Side-chain replacements in an antibody Fv against a Pseudomonas HEPN domain

The target, an Apea-like HEPN domain-containing protein from Pseudomonas (possibly one domain of it): MQDLIGMERFAPGLTALSKEEMTAIHVFTILWTLFEAQALGTNAAPSKIVALAKRWGSDGHLDSYWHMPVFDYFKARYVGNGQPTHLFENLFFHDEKSRTHTLATLCGNGDDLAECLSASLLIVYRFRNNFFHGTKWAYDLKEQRDNFEHASQLLEGALDVVRKIKSM

The starting Fv: VH: EVQLQQSGAELVKPGASVKLSCKASGYFSISSPAHWVKQRPGQGLEWIGLIFILTGYTYYNEKFKTRATLTVDKSSSTAYMQLSSLTSEDSAVYYCARKSRELPTNVMDVWGTGTTVTVSS VL: QIVLTQSPALMAASPGEKVTITCSVSSSISIFNLHWYQQKSETSPKPWIYGASDLISGVPIRFSGSGSGTSYSLTISSLEAEDAATYYCQQTLQPPVTFGGGTKLEIK

Co-folded model of the target and the binder:
């Protein structure tokens, strides 16, 4: 797109991204913004994400087939032989509680839907922070399509839970 | 308006494979997987599996896992089911179904008209 | 997997009668994961009731759904001839997604 050519000077490598990669970034950005506004009171925090998932679990709003595929994707990517992978360390968790919770849940059996949801959303929150506040812009966005697509699938599912609750 | 268009009837021999298609027209949400459901004549509904169009992620009913393969073509919004090693037990109508974005629950509110597969020698 | 058992499998009732169809679930699920479908001969299933009790748009108000946990029902307050169909319950809590065996409702 012509606008991307001009933006290259702010984000080297932007014009090398495929149409599919750019679409994944745009969809993720919109869905995260909607999720933060509608589910997290316009200001995301790790404690809000954990509390949200716990509340939805205890109120019976969770099922396993929209967020467990995403959890399984993250587990395969971020844990190997019970240990964090290099990719997990590149999430750069700043909050040790969030890091410990996420890693423990990824290493577990996946039998607690609320914990699996909160771990997955905390990873997606790292995607948002690394992207929006980025220490590794543009050239780290290349080949991140799968991450953004899985994050978007998770966020849209979560927004549907918000809609379900509002219609009650 | 959203619709699911399924491929036409198939007449196949035992032991063969068949590949069925389900094309979405109109917009479906990215979190809405395509489901595949089998119904034998005079019988109930049996879930085969699902596939997420965006990510290609699949879940299978264990009964079908060794013979069914679900795939997607993202550019055409088309889901496919390939069923191999066909027997007379596979003679059925095969539906695809999805959640539209009109409802917030996982109800399958959009169904294709079904594809009839007949396995005979 | 979660097994859904419908009762009765077959029933007949006269126009104007109250009809109740039950769906028993092998483990507790939330109401948001229980749905009902109507299927007439030679056609695809139609969504009918979602989230245990919410009517799909266009479904007559004589239909209602209720239940929680492991026990759910579909009720027709005053049966009409057009209600002859097979009704299926469904759970969407977890894969494998499962359906009840169906209840075939005939008009006498």
């Amino acid at each position: 797109m012509q606008d991307l050519i001009g933006m290259e000077r702010f984000a080297p490598g932007l014009t090398a991204l495929s149409k599919e990669e750019m679409t994944a970034i745009h969809v993720f950005t919109i869905l995260w913004t909607l999720f933060e506004a509608q589910a997290l009171g316009t200001n995301a925090a790790p404690s809000k994400i954990v509390a949200l998932a716990k509340r939805w679990g205890s109120d019976g709003h969770l099922d396993s087939y929209w967020h467990m595929p995403v959890f399984d994707y993250f587990k395969a990517r971020y844990v190997g032989n019970g240990q964090p992978t290099h990719l997990f360390e590149n999430l750069f968790f700043h909050d040790e509680k969030s890091r410990t919770h996420t890693l423990a849940t990824l290493c577990g059996n996946g039998d607690d839907l609320a914990e699996c949801l909160s771990a997955s959303l905390l990873i997606v929150y790292r995607f948002r922070n690394n992207f929006f506040h980025g220490t590794k812009w543009a050239y780290d966005l290349k080949e991140q399509r799968d991450n953004f697509e899985h994050a978007s699938q998770l966020l849209e599912g979560a927004l549907d839970v918000v809609r379900k609750i509002k219609s009650m | 308006e959203v619709q699911l268009q399924q491929s036409g009837a198939e007449l196949v021999k035992p032991g063969a494979s068949v590949k069925l298609s389900c094309k979405a027209s109109g917009y479906f949400s990215i979190s809405s997987p395509a489901h595949w459901v089998k119904q034998r004549p005079g019988q109930g509904l049996e879930w085969i599996g699902l596939i997420f169009i965006l990510t290609g992620y699949t879940y299978y009913n264990e009964k079908f896992k060794t013979r069914a393969t679900l795939t997607v073509d993202k550019s055409s919004s088309t889901a496919y089911m390939q069923l191999s090693s066909l027997t007379s037990e596979d003679s059925a109508v095969y539906y695809c179904a999805r959640k539209s974005r009109e409802l917030p629950t996982n109800v399958m509110d959009v169904w294709g008209t079904g594809t009839t597969v007949t396995v005979s020698s | 997997q979660i097994v859904l058992t419908q009762s009765p499998a077959l029933m007949a009732a006269s126009p104007g009668e109250k009809v109740t169809i039950t769906c028993s679930v092998s483990s507790s699920i939330s109401i948001f994961n229980l749905h009902w479908y109507q299927q007439k001969s030679e056609t695809s299933p139609k969504p009918w009731i979602y989230g245990a009790s919410d009517l799909i748009s266009g479904v007559p108000i004589r239909f209602s759904g209720s239940g929680s946990g492991t026990s759910y029902s579909l009720t027709i307050s005053s049966l009409e001839a057009e209600d002859a169909a097979t009704y299926y319950c469904q759970q969407t809590l977890q894969p494998p997604v499962t359906f009840g065996g169906g209840t075939k409702l005939e008009i006498k």

All structures and binding outcomes here were computed, and none came from an assay. Binder residues carry H: or L: for the heavy or light chain, target residues have no prefix, and numbering is sequential along each chain.

The site had two sides. On one, a loop and helix from G60 to D72 presented Y65 to both chains and P69 to the aromatic residues of CDR-H2. On the other, a helical stretch ran from E149 and Q153, under CDR-H2, past E156, held by CDR-H1, to D160, R163 and K164 beside CDR-H3. Each variant was built on the current lead, initially the starting Fv.

L:L93I replaced a CDR-L3 leucine that lay against D63 and shared a main-chain hydrogen bond with S64. It was predicted to be neutral for binding and was not kept. Isoleucine preserved both contacts and added a backbone hydrogen bond to S64, so either branching pattern seemed acceptable.

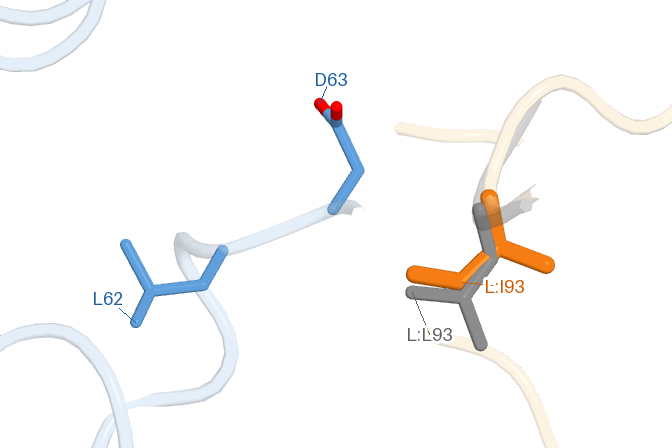
L:L93I is shown with the old side chain gray, the new one orange, and target residues L62 and D63 blue. These views use one predicted model apiece and draw its polar contacts as dashes; a bond that most other predictions lack is treated as absent in the text.

H:F52Q removed a CDR-H2 ring that rested on P69 and Q153. The current lead was expected to remain by far the better binder. The variant could not be placed reliably on the target, perhaps because a flexible amide was a poor substitute for a flat, nonpolar face against proline.

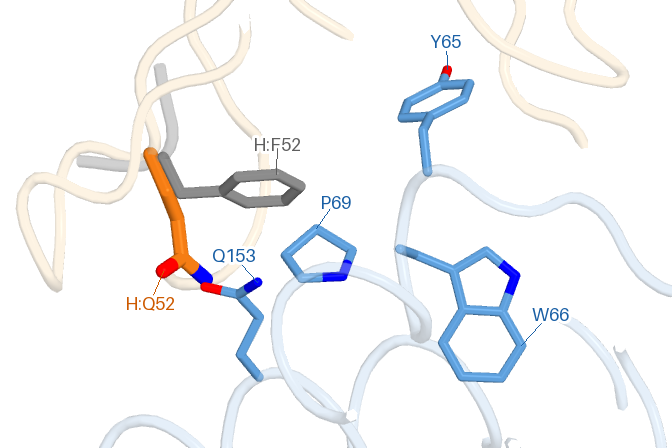
H:F52Q is overlaid on the lead's pose near Y65, W66, P69 and Q153.

H:L54K/H:Y59F changed two CDR-H2 residues, a leucine touching E149 and a tyrosine touching P69. Predicted affinity sank far below the lead's, and no dependable complex emerged. Lysine might have looked a natural partner for E149, but either its charge or the missing tyrosine hydroxyl could have done the damage.

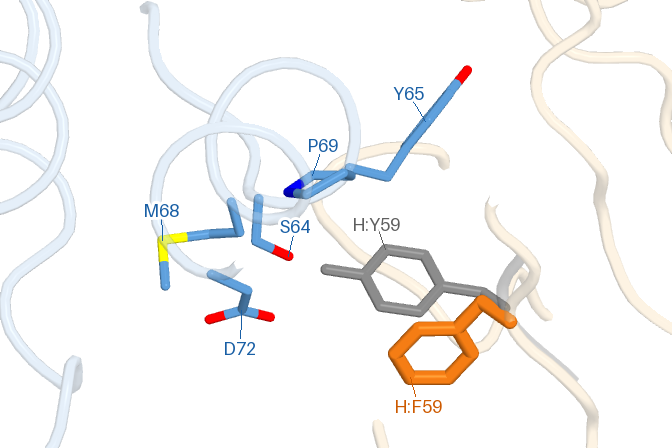
H:Y59F is overlaid on the lead's pose near S64, Y65 and P69.

H:R101A shortened a CDR-H3 arginine whose backbone hydrogen-bonded to R163. It was predicted to benefit binding and became the current lead. Alanine kept that bond, which needed no side chain. The contacts did not explain the gain, though shedding a flexible, positive group near the basic end of the site may have helped.

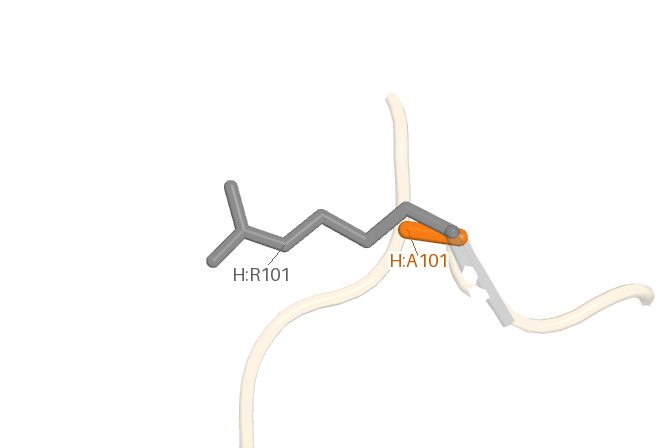
H:R101A is shown with no target residue close enough to draw.

H:T105V replaced a CDR-H3 threonine that only grazed K164. In modelled binding the variant roughly matched the lead, which stayed unchanged. Valine, similar in shape but with a methyl for the hydroxyl, packed against K164, apparently to little advantage.

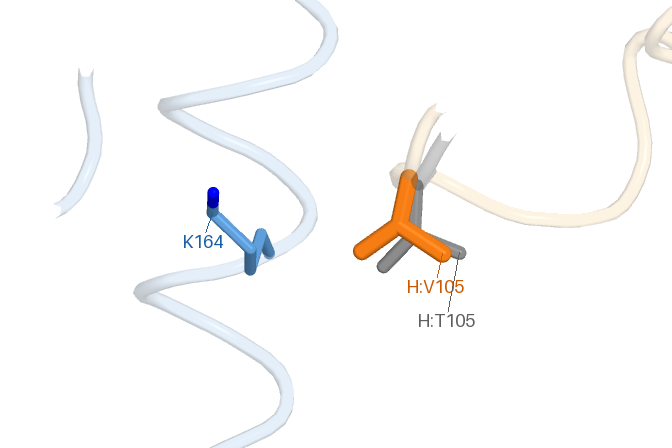
H:T105V is shown beside K164.

H:L103E put an acid in place of a CDR-H3 leucine in marginal contact with R163. Computed affinity fell far below the lead's, with no trustworthy binding mode. A nearby arginine was evidently no guarantee of a salt bridge, and the leucine may instead have supported the loop's shape.

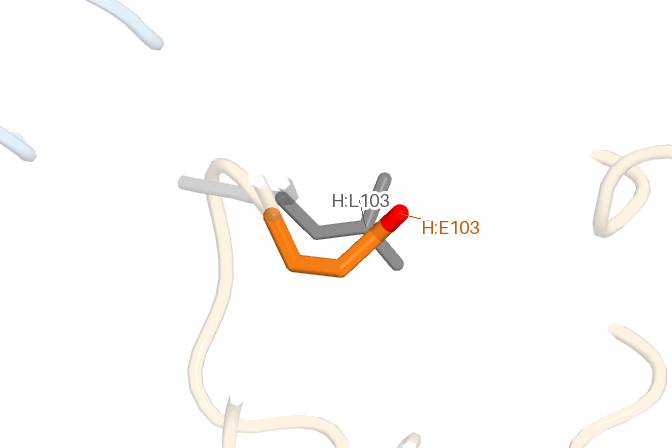
H:L103E is overlaid on the lead's pose, with no target residue close enough to draw.

H:Y59K exchanged the tyrosine on P69 for lysine. It was predicted to be severely detrimental to binding, and the Fv's placement became uncertain. A charged, mobile chain probably could not cover the proline as the ring had.

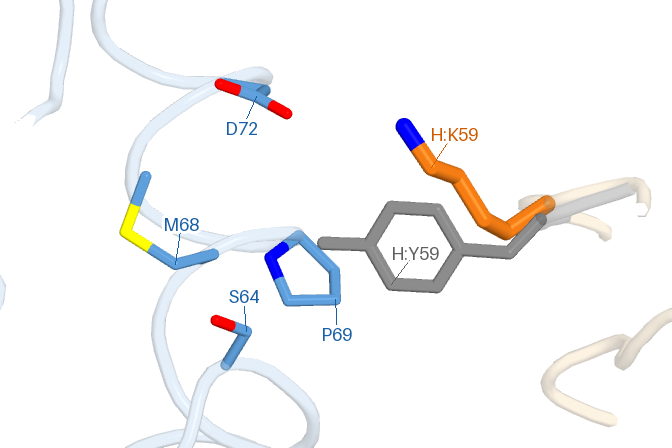
H:Y59K is overlaid on the lead's pose near S64, M68, P69 and D72.

H:L54H changed only the leucine against E149. The lead was expected to bind much better than this variant, which found no convincing orientation. Together with the earlier lysine variant, this suggested that the position needed aliphatic packing, even beside an acidic residue.

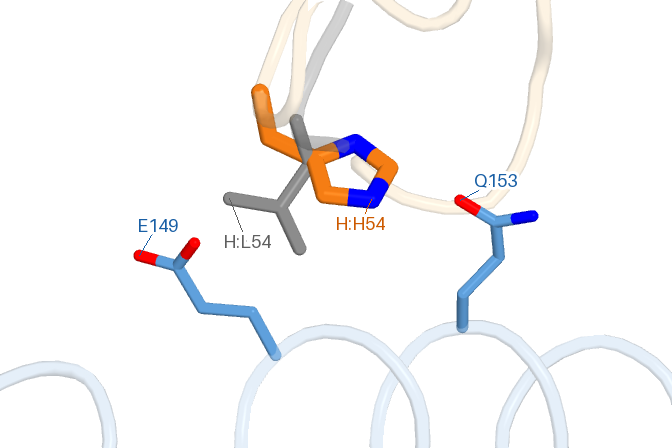
H:L54H is overlaid on the lead's pose near E149 and Q153.

H:S29R/L:F32Q replaced a CDR-H1 serine hydrogen-bonded to E156 and a CDR-L1 phenylalanine spanning G60, H61, K164 and M168. Predicted affinity dropped far below the lead's. Arginine traded the hydrogen bond for packing on E156 and D160 and a salt bridge to D160, but came close to the like charge of R163. Glutamine reached only K164. Lost aromatic packing and charge repulsion were both plausible causes.

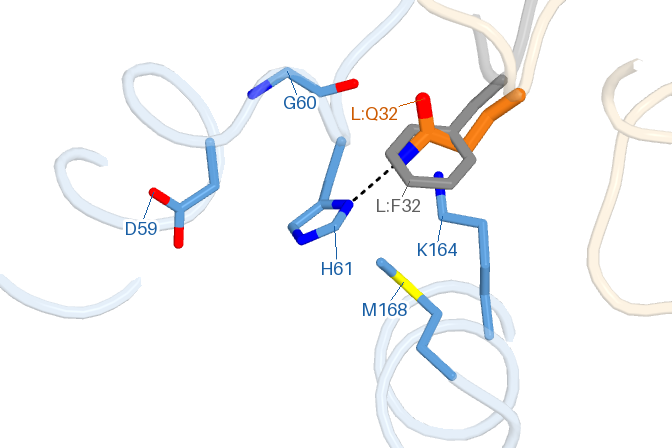
L:F32Q is shown with G60, H61, K164 and M168.

L:V97L enlarged a CDR-L3 valine that contacted Y65. It was predicted to improve binding and joined H:R101A in the current lead. Leucine still met Y65, while H:L54 gained contact with Q153 and L:T92 lost its packing on Y65. The extra carbon may have filled the space beside the ring more snugly.

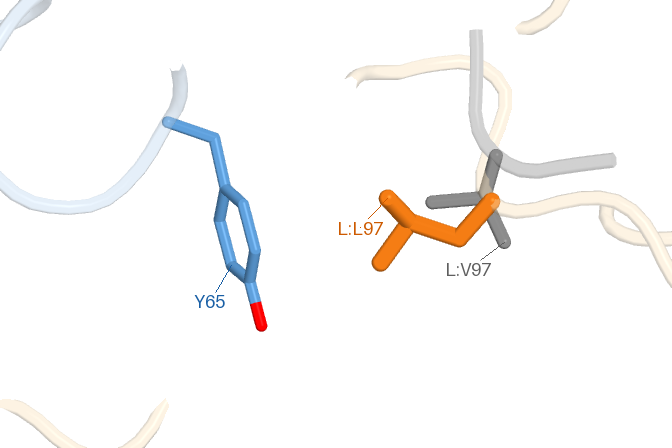
L:V97L is shown beside Y65.

H:L103F put a ring in place of the leucine that skimmed R163. The variant was expected to bind about as well as the lead and was not adopted. Phenylalanine also scarcely reached R163. Set against the glutamate result, this suggested that nonpolar character mattered more here than exact shape.

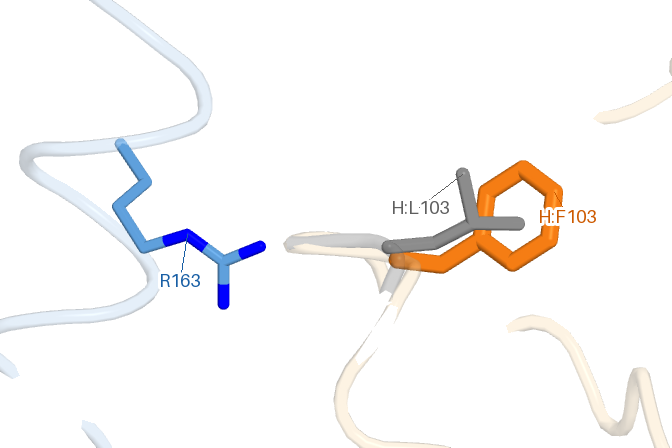
H:L103F is shown beside R163.

H:T55Y/L:P95E changed a CDR-H2 threonine, which lay against H150 and Q153 and hydrogen-bonded to the latter, and a CDR-L3 proline on Y65. Modelled affinity ended far below the lead's, without a reliable complex. Tyrosine may have been too bulky, or glutamate may have loosened the loop and brought charge against Y65; the pair could not distinguish these.

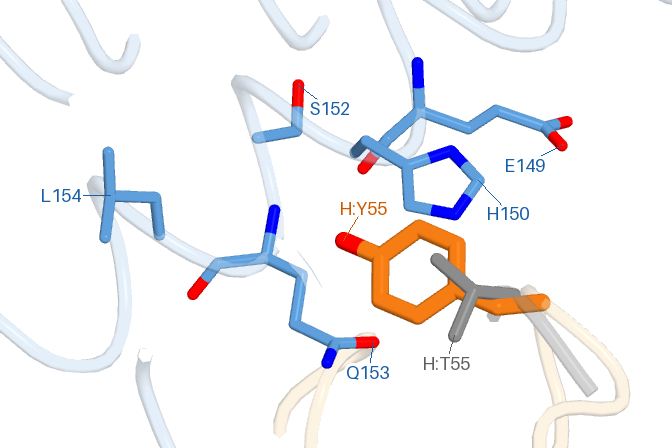
H:T55Y is overlaid on the lead's pose near E149, H150 and Q153.

L:T92R replaced a CDR-L3 threonine that now only brushed D63 and Y65. It was predicted to harm binding greatly, and no clear docking arrangement remained. Despite the nearby aspartate, there was perhaps no room for arginine.

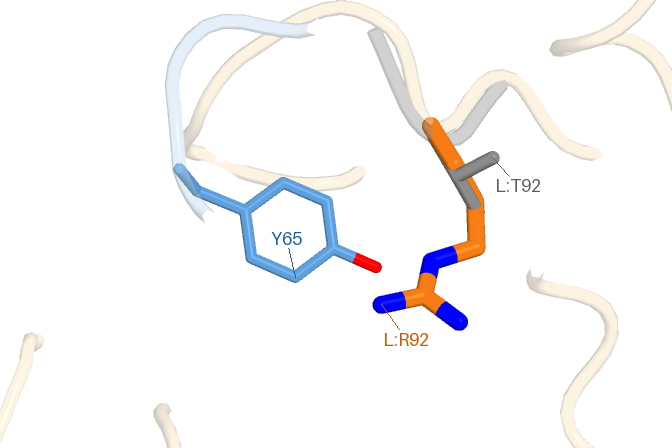
L:T92R is overlaid on the lead's pose near Y65.

H:F52Y added a hydroxyl to the ring that sat among Y65, P69 and Q153 in the current lead. The lead was computed to remain much the stronger binder, and the variant had no well-defined placement. Since glutamine had also fared badly, this spot seemed intolerant of polar groups, even on an aromatic ring.

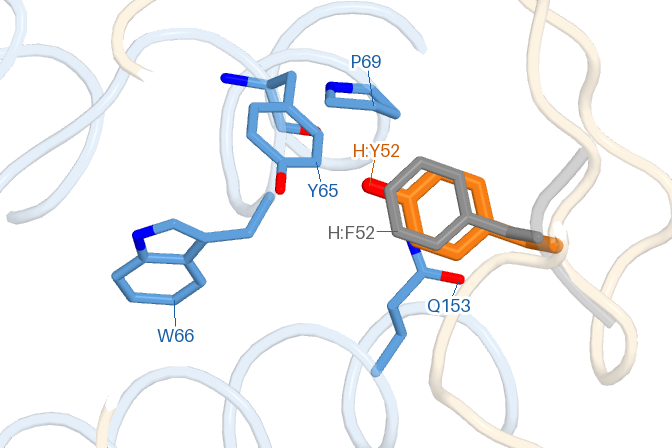
H:F52Y is overlaid on the lead's pose near Y65, W66, P69 and Q153.

H:Y59S/H:P104R removed a tyrosine that now touched Y65 and P69 and hydrogen-bonded to the S64 backbone, along with a CDR-H3 proline against R163 and K164. Expected affinity sank far below the lead's, leaving no credible pose. Serine presumably gave up the ring's packing, while arginine would have faced two basic residues, and either might have sufficed.

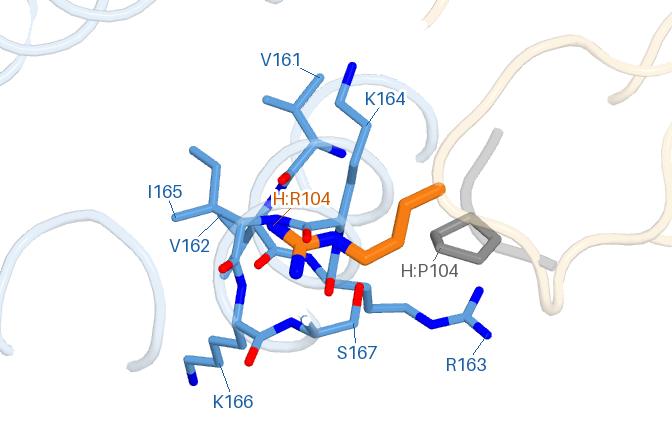
H:P104R is overlaid on the lead's pose near R163, K164 and K166.

H:T55I/H:T105V replaced two threonines, one against H150 and Q153 with a hydrogen bond to Q153, the other now resting on K164. The pair was predicted to benefit binding and was kept. Both new residues retained the packing, although the hydrogen bond disappeared. Elsewhere, H:I30 gained packing on S152 and H:S31 on E156, while L:S30 lost its contacts with G60. The earlier neutrality of H:T105V pointed toward isoleucine as a better nonpolar fit, but that test used a different lead, and H:T55I was never tried alone.

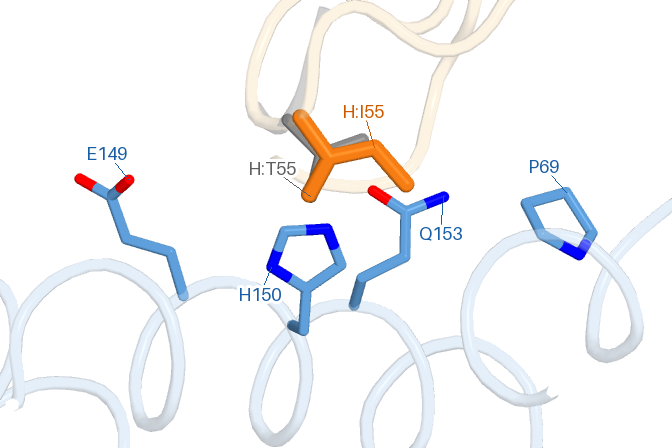
H:T55I is shown with P69, E149, H150 and Q153.

The best design carried H:T55I/H:R101A/H:T105V/L:V97L, had a confidently modelled interface, and was predicted to bind far better than the starting Fv: VH: EVQLQQSGAELVKPGASVKLSCKASGYFSISSPAHWVKQRPGQGLEWIGLIFILIGYTYYNEKFKTRATLTVDKSSSTAYMQLSSLTSEDSAVYYCARKSAELPVNVMDVWGTGTTVTVSS VL: QIVLTQSPALMAASPGEKVTITCSVSSSISIFNLHWYQQKSETSPKPWIYGASDLISGVPIRFSGSGSGTSYSLTISSLEAEDAATYYCQQTLQPPLTFGGGTKLEIK

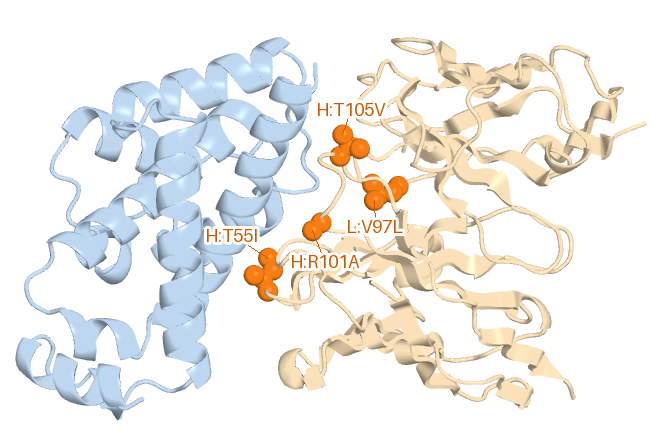
The final complex is shown with the target pale blue, the binder pale orange, and side chains that differ from the start as orange spheres.

Overall, the predictions favored a close, largely nonpolar fit around Y65 and P69, with phenylalanine at H:52, tyrosine at H:59 and leucine at L:97. Along E149, H150 and Q153 they favored medium aliphatic residues, leucine at H:54 and probably isoleucine at H:55. Near R163 and K164 they preferred alanine to arginine at H:101 and a hydrophobic residue at H:103. H:P104, L:F32 and L:P95 also looked worth preserving, though each was changed only in a pair. Polar anchors persisted around this packing, from CDR-H1 to E156, H:Y57 to D72, H:K74 to E149, H:K99 to D160 and the CDR-H3 backbone to R163.

Conservative exchanges were tolerated at L:93 and H:105, but not even an added hydroxyl at H:52. Above all, the predictions argued against trading packing residues for polar or charged ones: every variant that introduced a charge fared far worse, even with an opposite charge nearby on the target.